# Designing a nanobody against a stress-response A/B barrel protein

The target is a stress-response A/B barrel domain-containing protein from Acidobacteriota.

Target sequence: MVAHIVLLKPRLDLSPDEREQFVAVFERAIRTIPEVRGVRIGIRVKHSAGYEGSMPDAADFLALVYFDDLDGLKRYLSHPAHDELGQLFGRYLSAALVYDFEVGGLDLLQNVLSRSITG

Starting nanobody, numbered sequentially: QVQLQESGGGLVQAGGSLRLSCAASGTIDDFSRMGWYRQAPGKERELVAGITFEGYARYADSVKGRFTISRDNAKNTVYLQMNSLKPEDTAVYYCAVESITDVVDPDSPRYWGQGTQVTVSS

In silico complex, binder last:
Amino acid sequence: MVAHIVLLKPRLDLSPDEREQFVAVFERAIRTIPEVRGVRIGIRVKHSAGYEGSMPDAADFLALVYFDDLDGLKRYLSHPAHDELGQLFGRYLSAALVYDFEVGGLDLLQNVLSRSITG
Amino acid sequence: QVQLQESGGGLVQAGGSLRLSCAASGTIDDFSRMGWYRQAPGKERELVAGITFEGYARYADSVKGRFTISRDNAKNTVYLQMNSLKPEDTAVYYCAVESITDVVDPDSPRYWGQGTQVTVSS
């Protein structure tokens, strides 16, 4: 299982129509691209924890997108329905951080110190 | 709850064709995926084909160009047309349904059919 983790910060000056377009294009990519196994959306929570001050100010929202493997993620990223979403990333976001991880159960903790982990 | 009923398996000669069907009961939304998996003796279960609610398909490389998945949303039914069958296609074929919006855990819930045997003789 591969997790595609997107932390994103929309521009403050987005119009209602631009905001609606971004949501619609994202939903279409998710519905259309068959390699997508799952999706979760998050809204950033701040509660005055000490670690918040050292974090980049790059994330108001979270998108978690899951794939069976790296090949599935690669097919998602190159899919025509994703191309429109990619264009809106450049136009509508003031910041984004994207990380890809191989994910599994707690058994992965047992292996963290015993070998290198490669993507 | 979703229940799945598979049909159309059987014995066929190499080069022949079969059409599998899977009827789903229960609620299936437009973020749901339907698909076919197979398991040969001594092997892990593998994806054969998957289809989105909107009809966009993906295939395993080993079946691409020979198998076609399709979906009838009015009947909550998915089909697998299997052409140019080979002995290595011999397996139990399983229908599956999953929702991509319910994923909280990488081991997301799936509904599985009972399986239907496909045997391809040389």

All structures and binding effects here come from computation, not measurement, so even the convincing ones remain predictions.

## 1. I100Y and P106R

Combining I100Y and P106R in CDR3 gives a poorer predicted binder. The original Ile100 rests against the target's Ile30, Val36 and Arg37 and forms a backbone-to-backbone hydrogen bond with Val39, while Pro106 touches target Met1. The variant cannot be placed reliably, so crowding by tyrosine or repulsion of the added arginine are only possibilities.

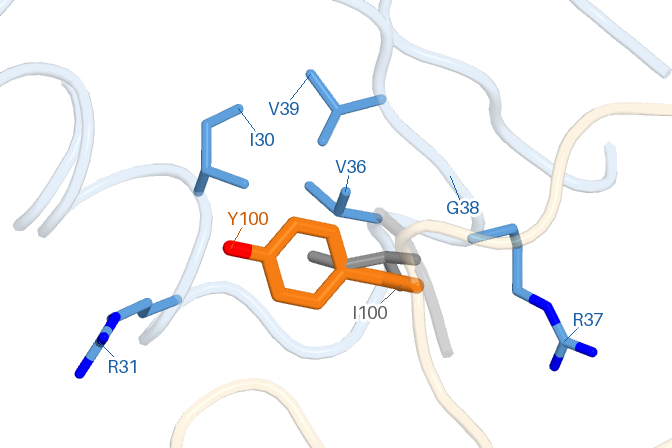
I100Y near target Ile30, Val36, Arg37 and Val39, with the old side chain gray, the new one orange and target residues blue. Here and below, any dashes link polar atoms that lie close in one sampled model; the discussion ignores those that don't recur across predictions.

## 2. R33I

R33I in CDR1 also makes a poorer predicted binder. The nanobody's Arg33 hydrogen-bonds to the backbone of target Ile30 and Arg31. No dependable binding geometry emerges, but an isoleucine side chain cannot donate those bonds, which may explain the loss.

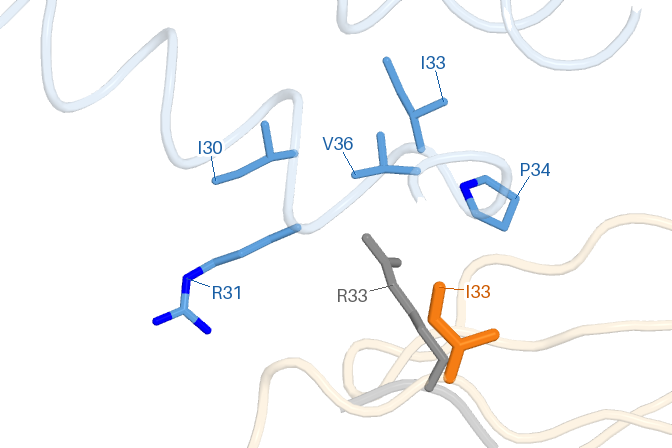
R33I beside target Ile30, Arg31 and Ile33.

## 3. V103F and V104W

With V103F and V104W, predicted binding is about unchanged. These CDR3 valines only graze the target. Phe103 reaches target Met1, Arg37, Gly38 and Tyr66, and Trp104 lies against Arg40 and Tyr66. The extra contact brings no clear benefit, so the starting design remains the current lead.

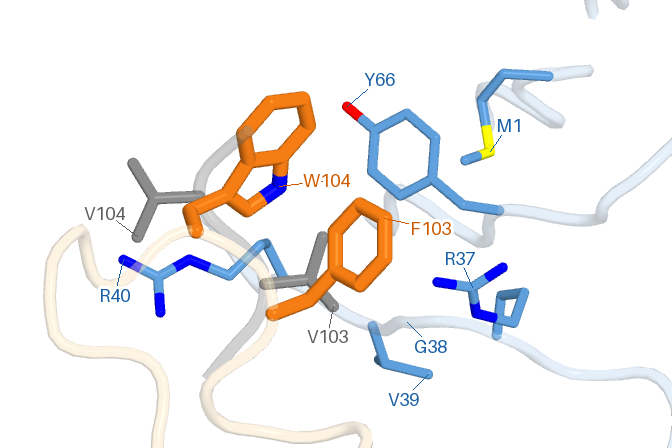
V103F and V104W with target Met1, Arg37, Gly38, Arg40 and Tyr66.

## 4. A57L and I100N

The variant carrying A57L and I100N is a poorer predicted binder. Ala57 in CDR2 just brushes target Pro34, whereas Ile100 has substantial nonpolar contacts. Polar asparagine may suit that patch badly, though the variant's placement is uncertain and Leu57 could share the blame.

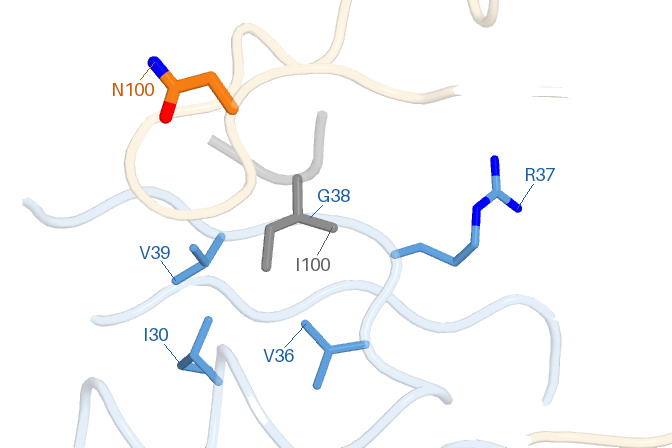
I100N near target Ile30, Val36 and Val39, overlaid on the earlier design's pose.

## 5. Y56W and R58I

Y56W and R58I in CDR2 yield a comparable predicted binder and are not adopted. Tyr56 covers target Thr32 and Pro34, while Arg58 contacts Pro34 and Glu35 and forms a salt bridge with Asp68. Isoleucine cannot keep that bridge, and without a trustworthy model of the complex, the tie is unexplained.

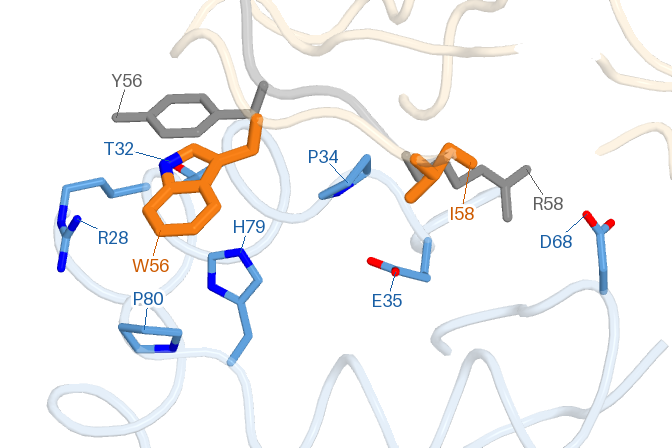
Y56W and R58I with target Thr32, Pro34, Glu35 and Asp68.

## 6. R33F and P106I

A poorer predicted binder results from R33F with P106I. Phenylalanine lacks Arg33's hydrogen-bond donors, and isoleucine replaces the proline next to target Met1. The new contacts are unresolved, but the result fits a need for arginine at position 33.

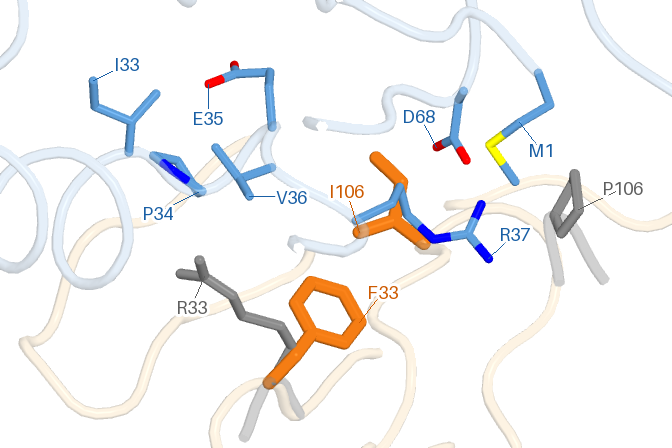
R33F and P106I near target Met1, Pro34 and Arg37, overlaid on the earlier design's pose.

## 7. R33M and R110K

R33M plus R110K produces a poorer predicted binder. Methionine is long and flexible like arginine but cannot replace its bonds to the target backbone. In CDR3, Arg110 sits near the like-charged target Arg37, and lysine retains that charge. How this variant would dock is unclear.

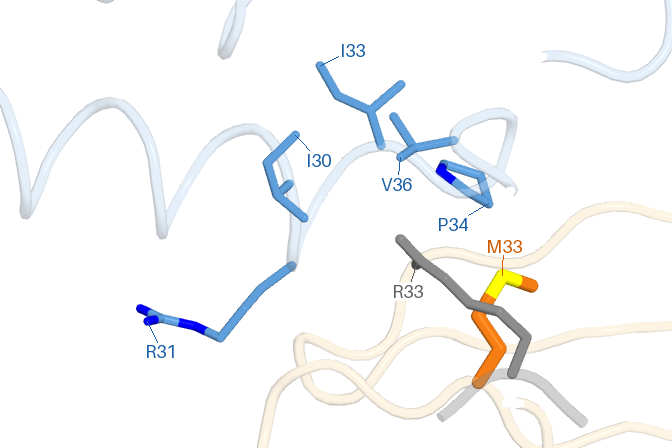
R33M beside target Ile30, Arg31 and Pro34.

## 8. T52L and I100W

Together, T52L and I100W make a poorer predicted binder. Thr52 in CDR2 leans on target Pro34, and Ile100 fits against Ile30 and Val36. Both replacements are larger and could crowd the interface, although no reliable structure confirms this.

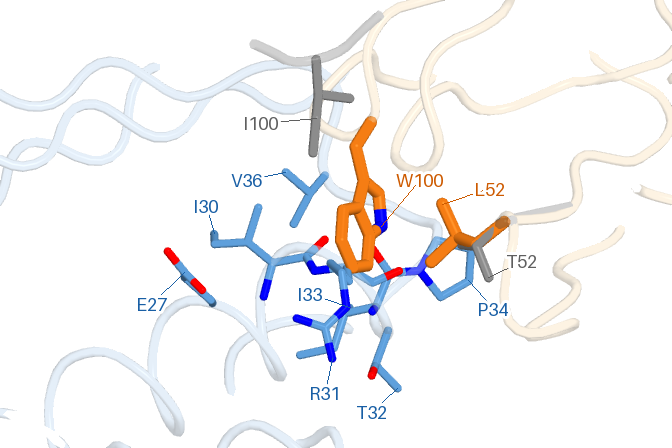
T52L and I100W near target Ile30, Pro34 and Val36, overlaid on the earlier design's pose.

## 9. R33L and R110K

Pairing R33L with R110K gives another poorer predicted binder, again with uncertain placement. Lys110 preserves the positive charge, while Leu33 removes the donors that reach the target backbone. Isoleucine, phenylalanine, methionine and leucine at position 33 all accompany losses, suggesting that hydrophobic bulk cannot replace those bonds.

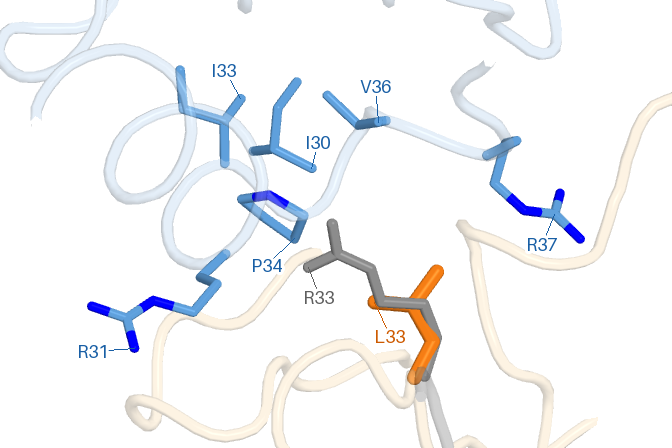
R33L beside target Ile30, Arg31 and Val36.

## 10. E98Y and P106L

E98Y and P106L in CDR3 create a better predicted binder, which becomes the current lead. Glu98's salt bridge with target Arg37 gives way to a tyrosine lying against that arginine. Leu106 keeps the Met1 contact and adds Tyr66, and the backbones of Leu106 and Asp105 now hydrogen-bond to Arg37. The nanobody's Arg33 loses its bond to target Arg31.

Replacing proline may let the loop settle around Arg37, whose flat charged group also suits an aromatic neighbour. Neither mutation can be credited separately.

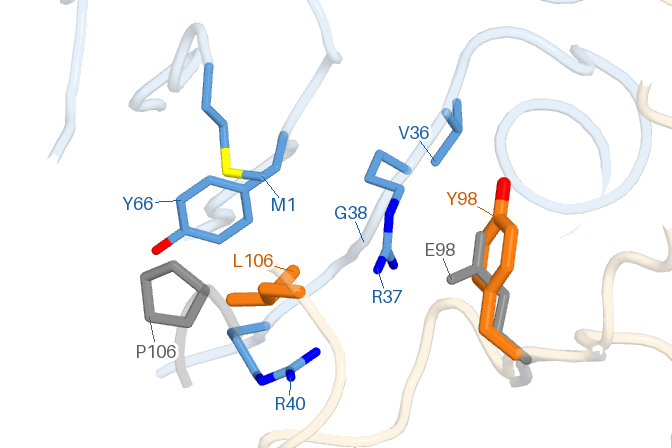
E98Y and P106L with target Met1, Arg37 and Tyr66, the old binder overlaid on the new pose.

## 11. F31Y and T101L

Adding F31Y and T101L gives a better predicted binder, and both carry forward. In CDR1, Tyr31 keeps phenylalanine's contacts with target Ile30 and Arg31. In CDR3, Thr101 only skims target Val39 and Arg40, whereas Leu101 bonds to Arg40 through its backbone.

Elsewhere, the nanobody's Val103 settles against Gly38, Asp102 loses its backbone bond to Arg40, and Glu54 loses a hydrogen bond to Thr32. A better-seated loop is plausible, but these trades do not clearly explain the gain.

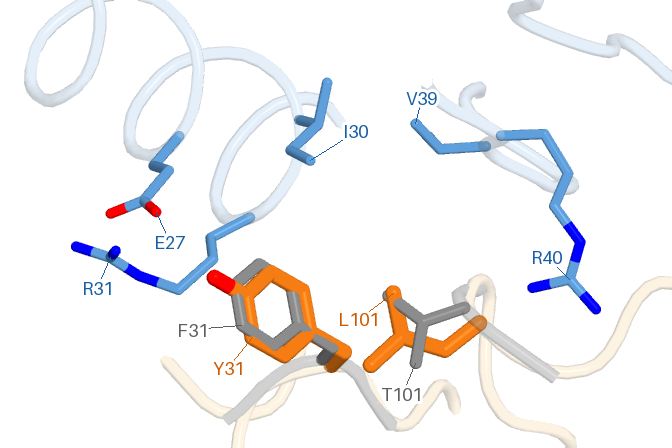
F31Y and T101L with target Ile30, Arg31, Val39 and Arg40.

## 12. I100V

I100V alone leaves an equivalent predicted binder, so the current lead keeps isoleucine. Valine gives up target Ile30 and picks up Gly38, while retaining Val36, Arg37 and the backbone bond with Val39. Both side chains are nonpolar and beta-branched, which probably suits pairing with a target strand.

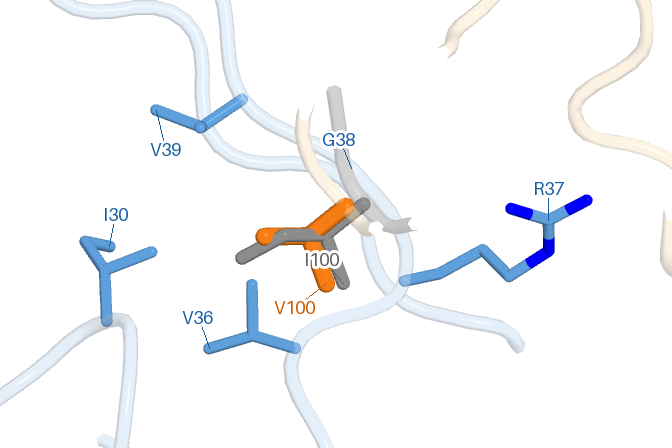
I100V with target Ile30, Val36, Arg37, Gly38 and Val39.

## 13. I100V and L106I

When L106I joins I100V, the result is a poorer predicted binder. Val100 behaves as before. Ile106 keeps target Tyr66 and the backbone bond to Arg37 but no longer nestles against Met1 or Arg37, and the nanobody's Val103 loses Gly38. Since I100V alone is neutral, L106I is the likely cause, perhaps because isoleucine branches too close to the backbone.

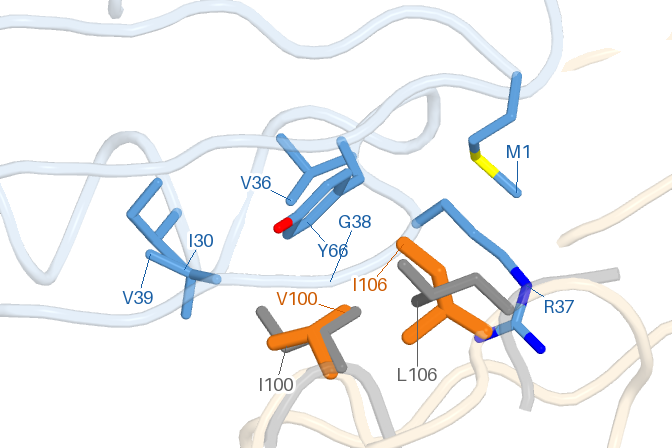
I100V and L106I with target Met1, Val36, Arg37 and Tyr66.

## 14. S99N

S99N in CDR3 makes a better predicted binder and joins the current lead. Serine and asparagine both have only marginal contact with target Arg37, so the contacts do not explain the improvement.

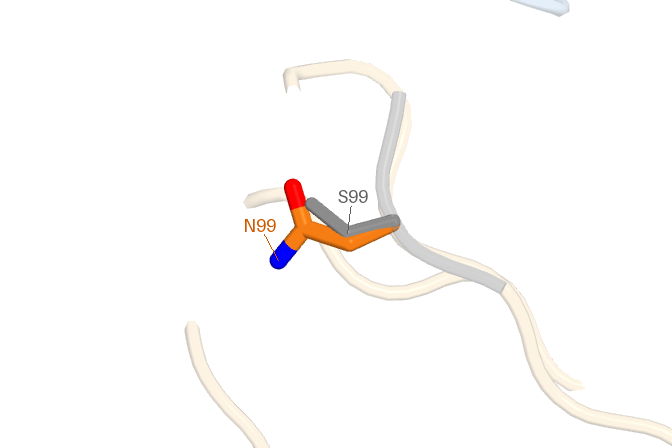
S99N, with no target residue close enough to be drawn.

## 15. Y31Q

With Y31Q, the nanobody is a far poorer predicted binder. Tyr31 lies against target Ile30 and Arg31, whereas glutamine hardly reaches Arg31. The nanobody's Glu54 also loses its salt bridge with Arg31, and Ile100 loses Ile30.

New contacts from Asp30 to target Arg31, Arg33 to Pro34 and Ile100 to Val39 do not compensate. The aromatic ring appears to anchor this part of the interface against the target helix.

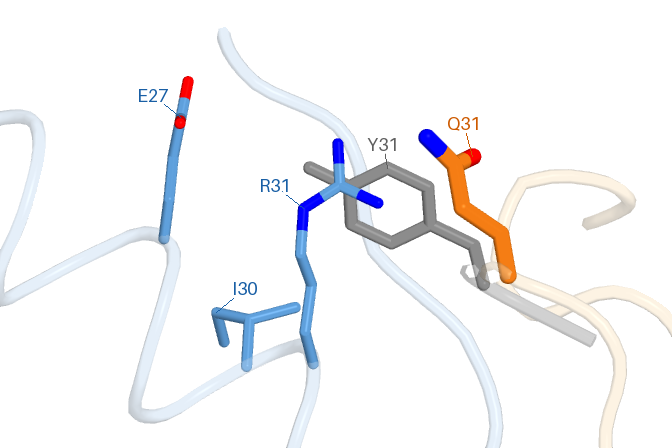
Y31Q beside target Glu27, Ile30 and Arg31.

## 16. I100Y and L106W

I100Y with L106W is a far poorer predicted binder. Large rings replace the isoleucine beside target Val36 and the leucine among Met1, Arg37 and Tyr66. Either could overfill its site, but the modelled complex is too uncertain to say.

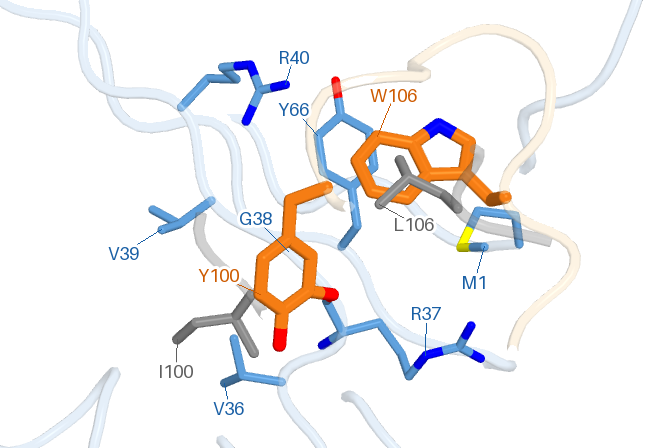
I100Y and L106W with target Met1, Val36, Arg37 and Tyr66.

## 17. R58H and I100F

A far poorer predicted binder also comes from R58H and I100F. In the current lead, Arg58 bonds to the backbone of target Pro34 and pairs with Asp68; shorter, mostly neutral histidine is unlikely to do both. No credible docking emerges. Losing Arg58 is tolerated in variant 5, whereas every variant with an aromatic residue at 100 declines, making Phe100 the stronger suspect.

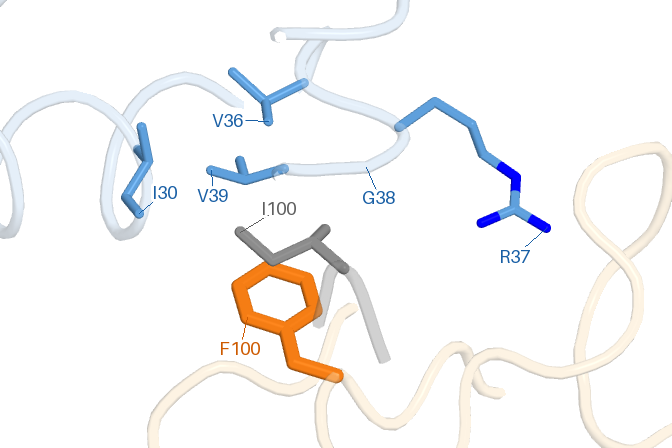
I100F near target Ile30, Val36 and Val39, overlaid on the earlier design's pose.

## 18. Y98G and N99Q

Y98G and N99Q leave a far poorer predicted binder, with no dependable placement. Glycine removes the ring resting on target Arg37 and may loosen CDR3, while glutamine lengthens a side chain that scarcely meets the target. Their effects cannot be separated.

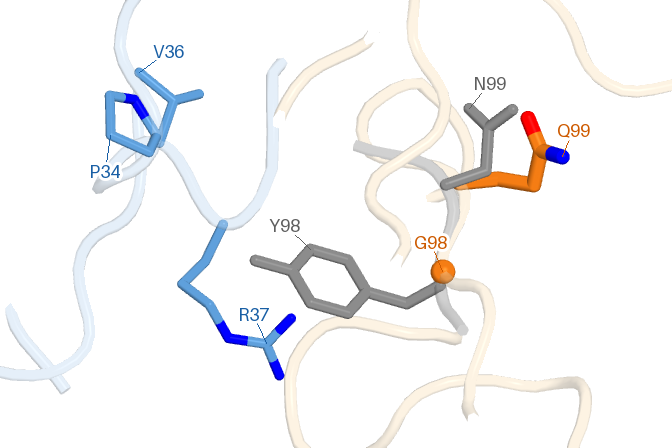
Y98G and N99Q near target Pro34, Val36 and Arg37.

## What this target wants from a binder

The best design is variant 14, carrying F31Y, E98Y, S99N, T101L and P106L. It is a far better predicted binder than the start, with moderate confidence in its modelled interface.

Final sequence: QVQLQESGGGLVQAGGSLRLSCAASGTIDDYSRMGWYRQAPGKERELVAGITFEGYARYADSVKGRFTISRDNAKNTVYLQMNSLKPEDTAVYYCAVYNILDVVDLDSPRYWGQGTQVTVSS

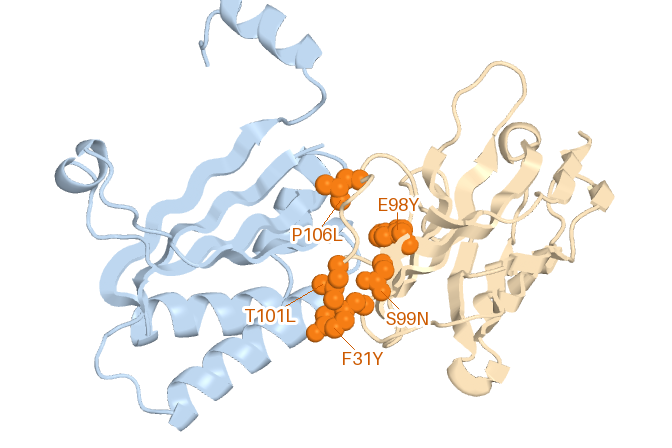
The final complex, with the target pale blue, the nanobody pale orange and side chains that differ from the start as orange spheres.

Around target Ile30 and Arg31, the predictions favor an aromatic residue at nanobody position 31 and an arginine at 33 that bonds to exposed backbone. Glu54 adds a salt bridge with Arg31. Thr52, Tyr56 and Arg58 cover the neighbouring Thr32 to Glu35 stretch, though 56 and 58 may tolerate change.

Along the target strand from Arg37 to Arg40, they favor compact isoleucine or valine at nanobody position 100, with its backbone paired to Val39. Tyr98, Leu106 and the CDR3 backbone surround Arg37, and Leu106 also reaches Met1 and Tyr66. Asn99 is favored for unclear reasons, and Leu101 only as part of a pair.

The predictions argue against hydrophobic replacements for Arg33, glutamine at 31 and isoleucine at 106. Less certainly, since they appear only alongside other mutations, they disfavor aromatics or asparagine at 100, tryptophan at 106 and glycine at 98. Extra bulk at 103 and 104 adds contact without a predicted gain.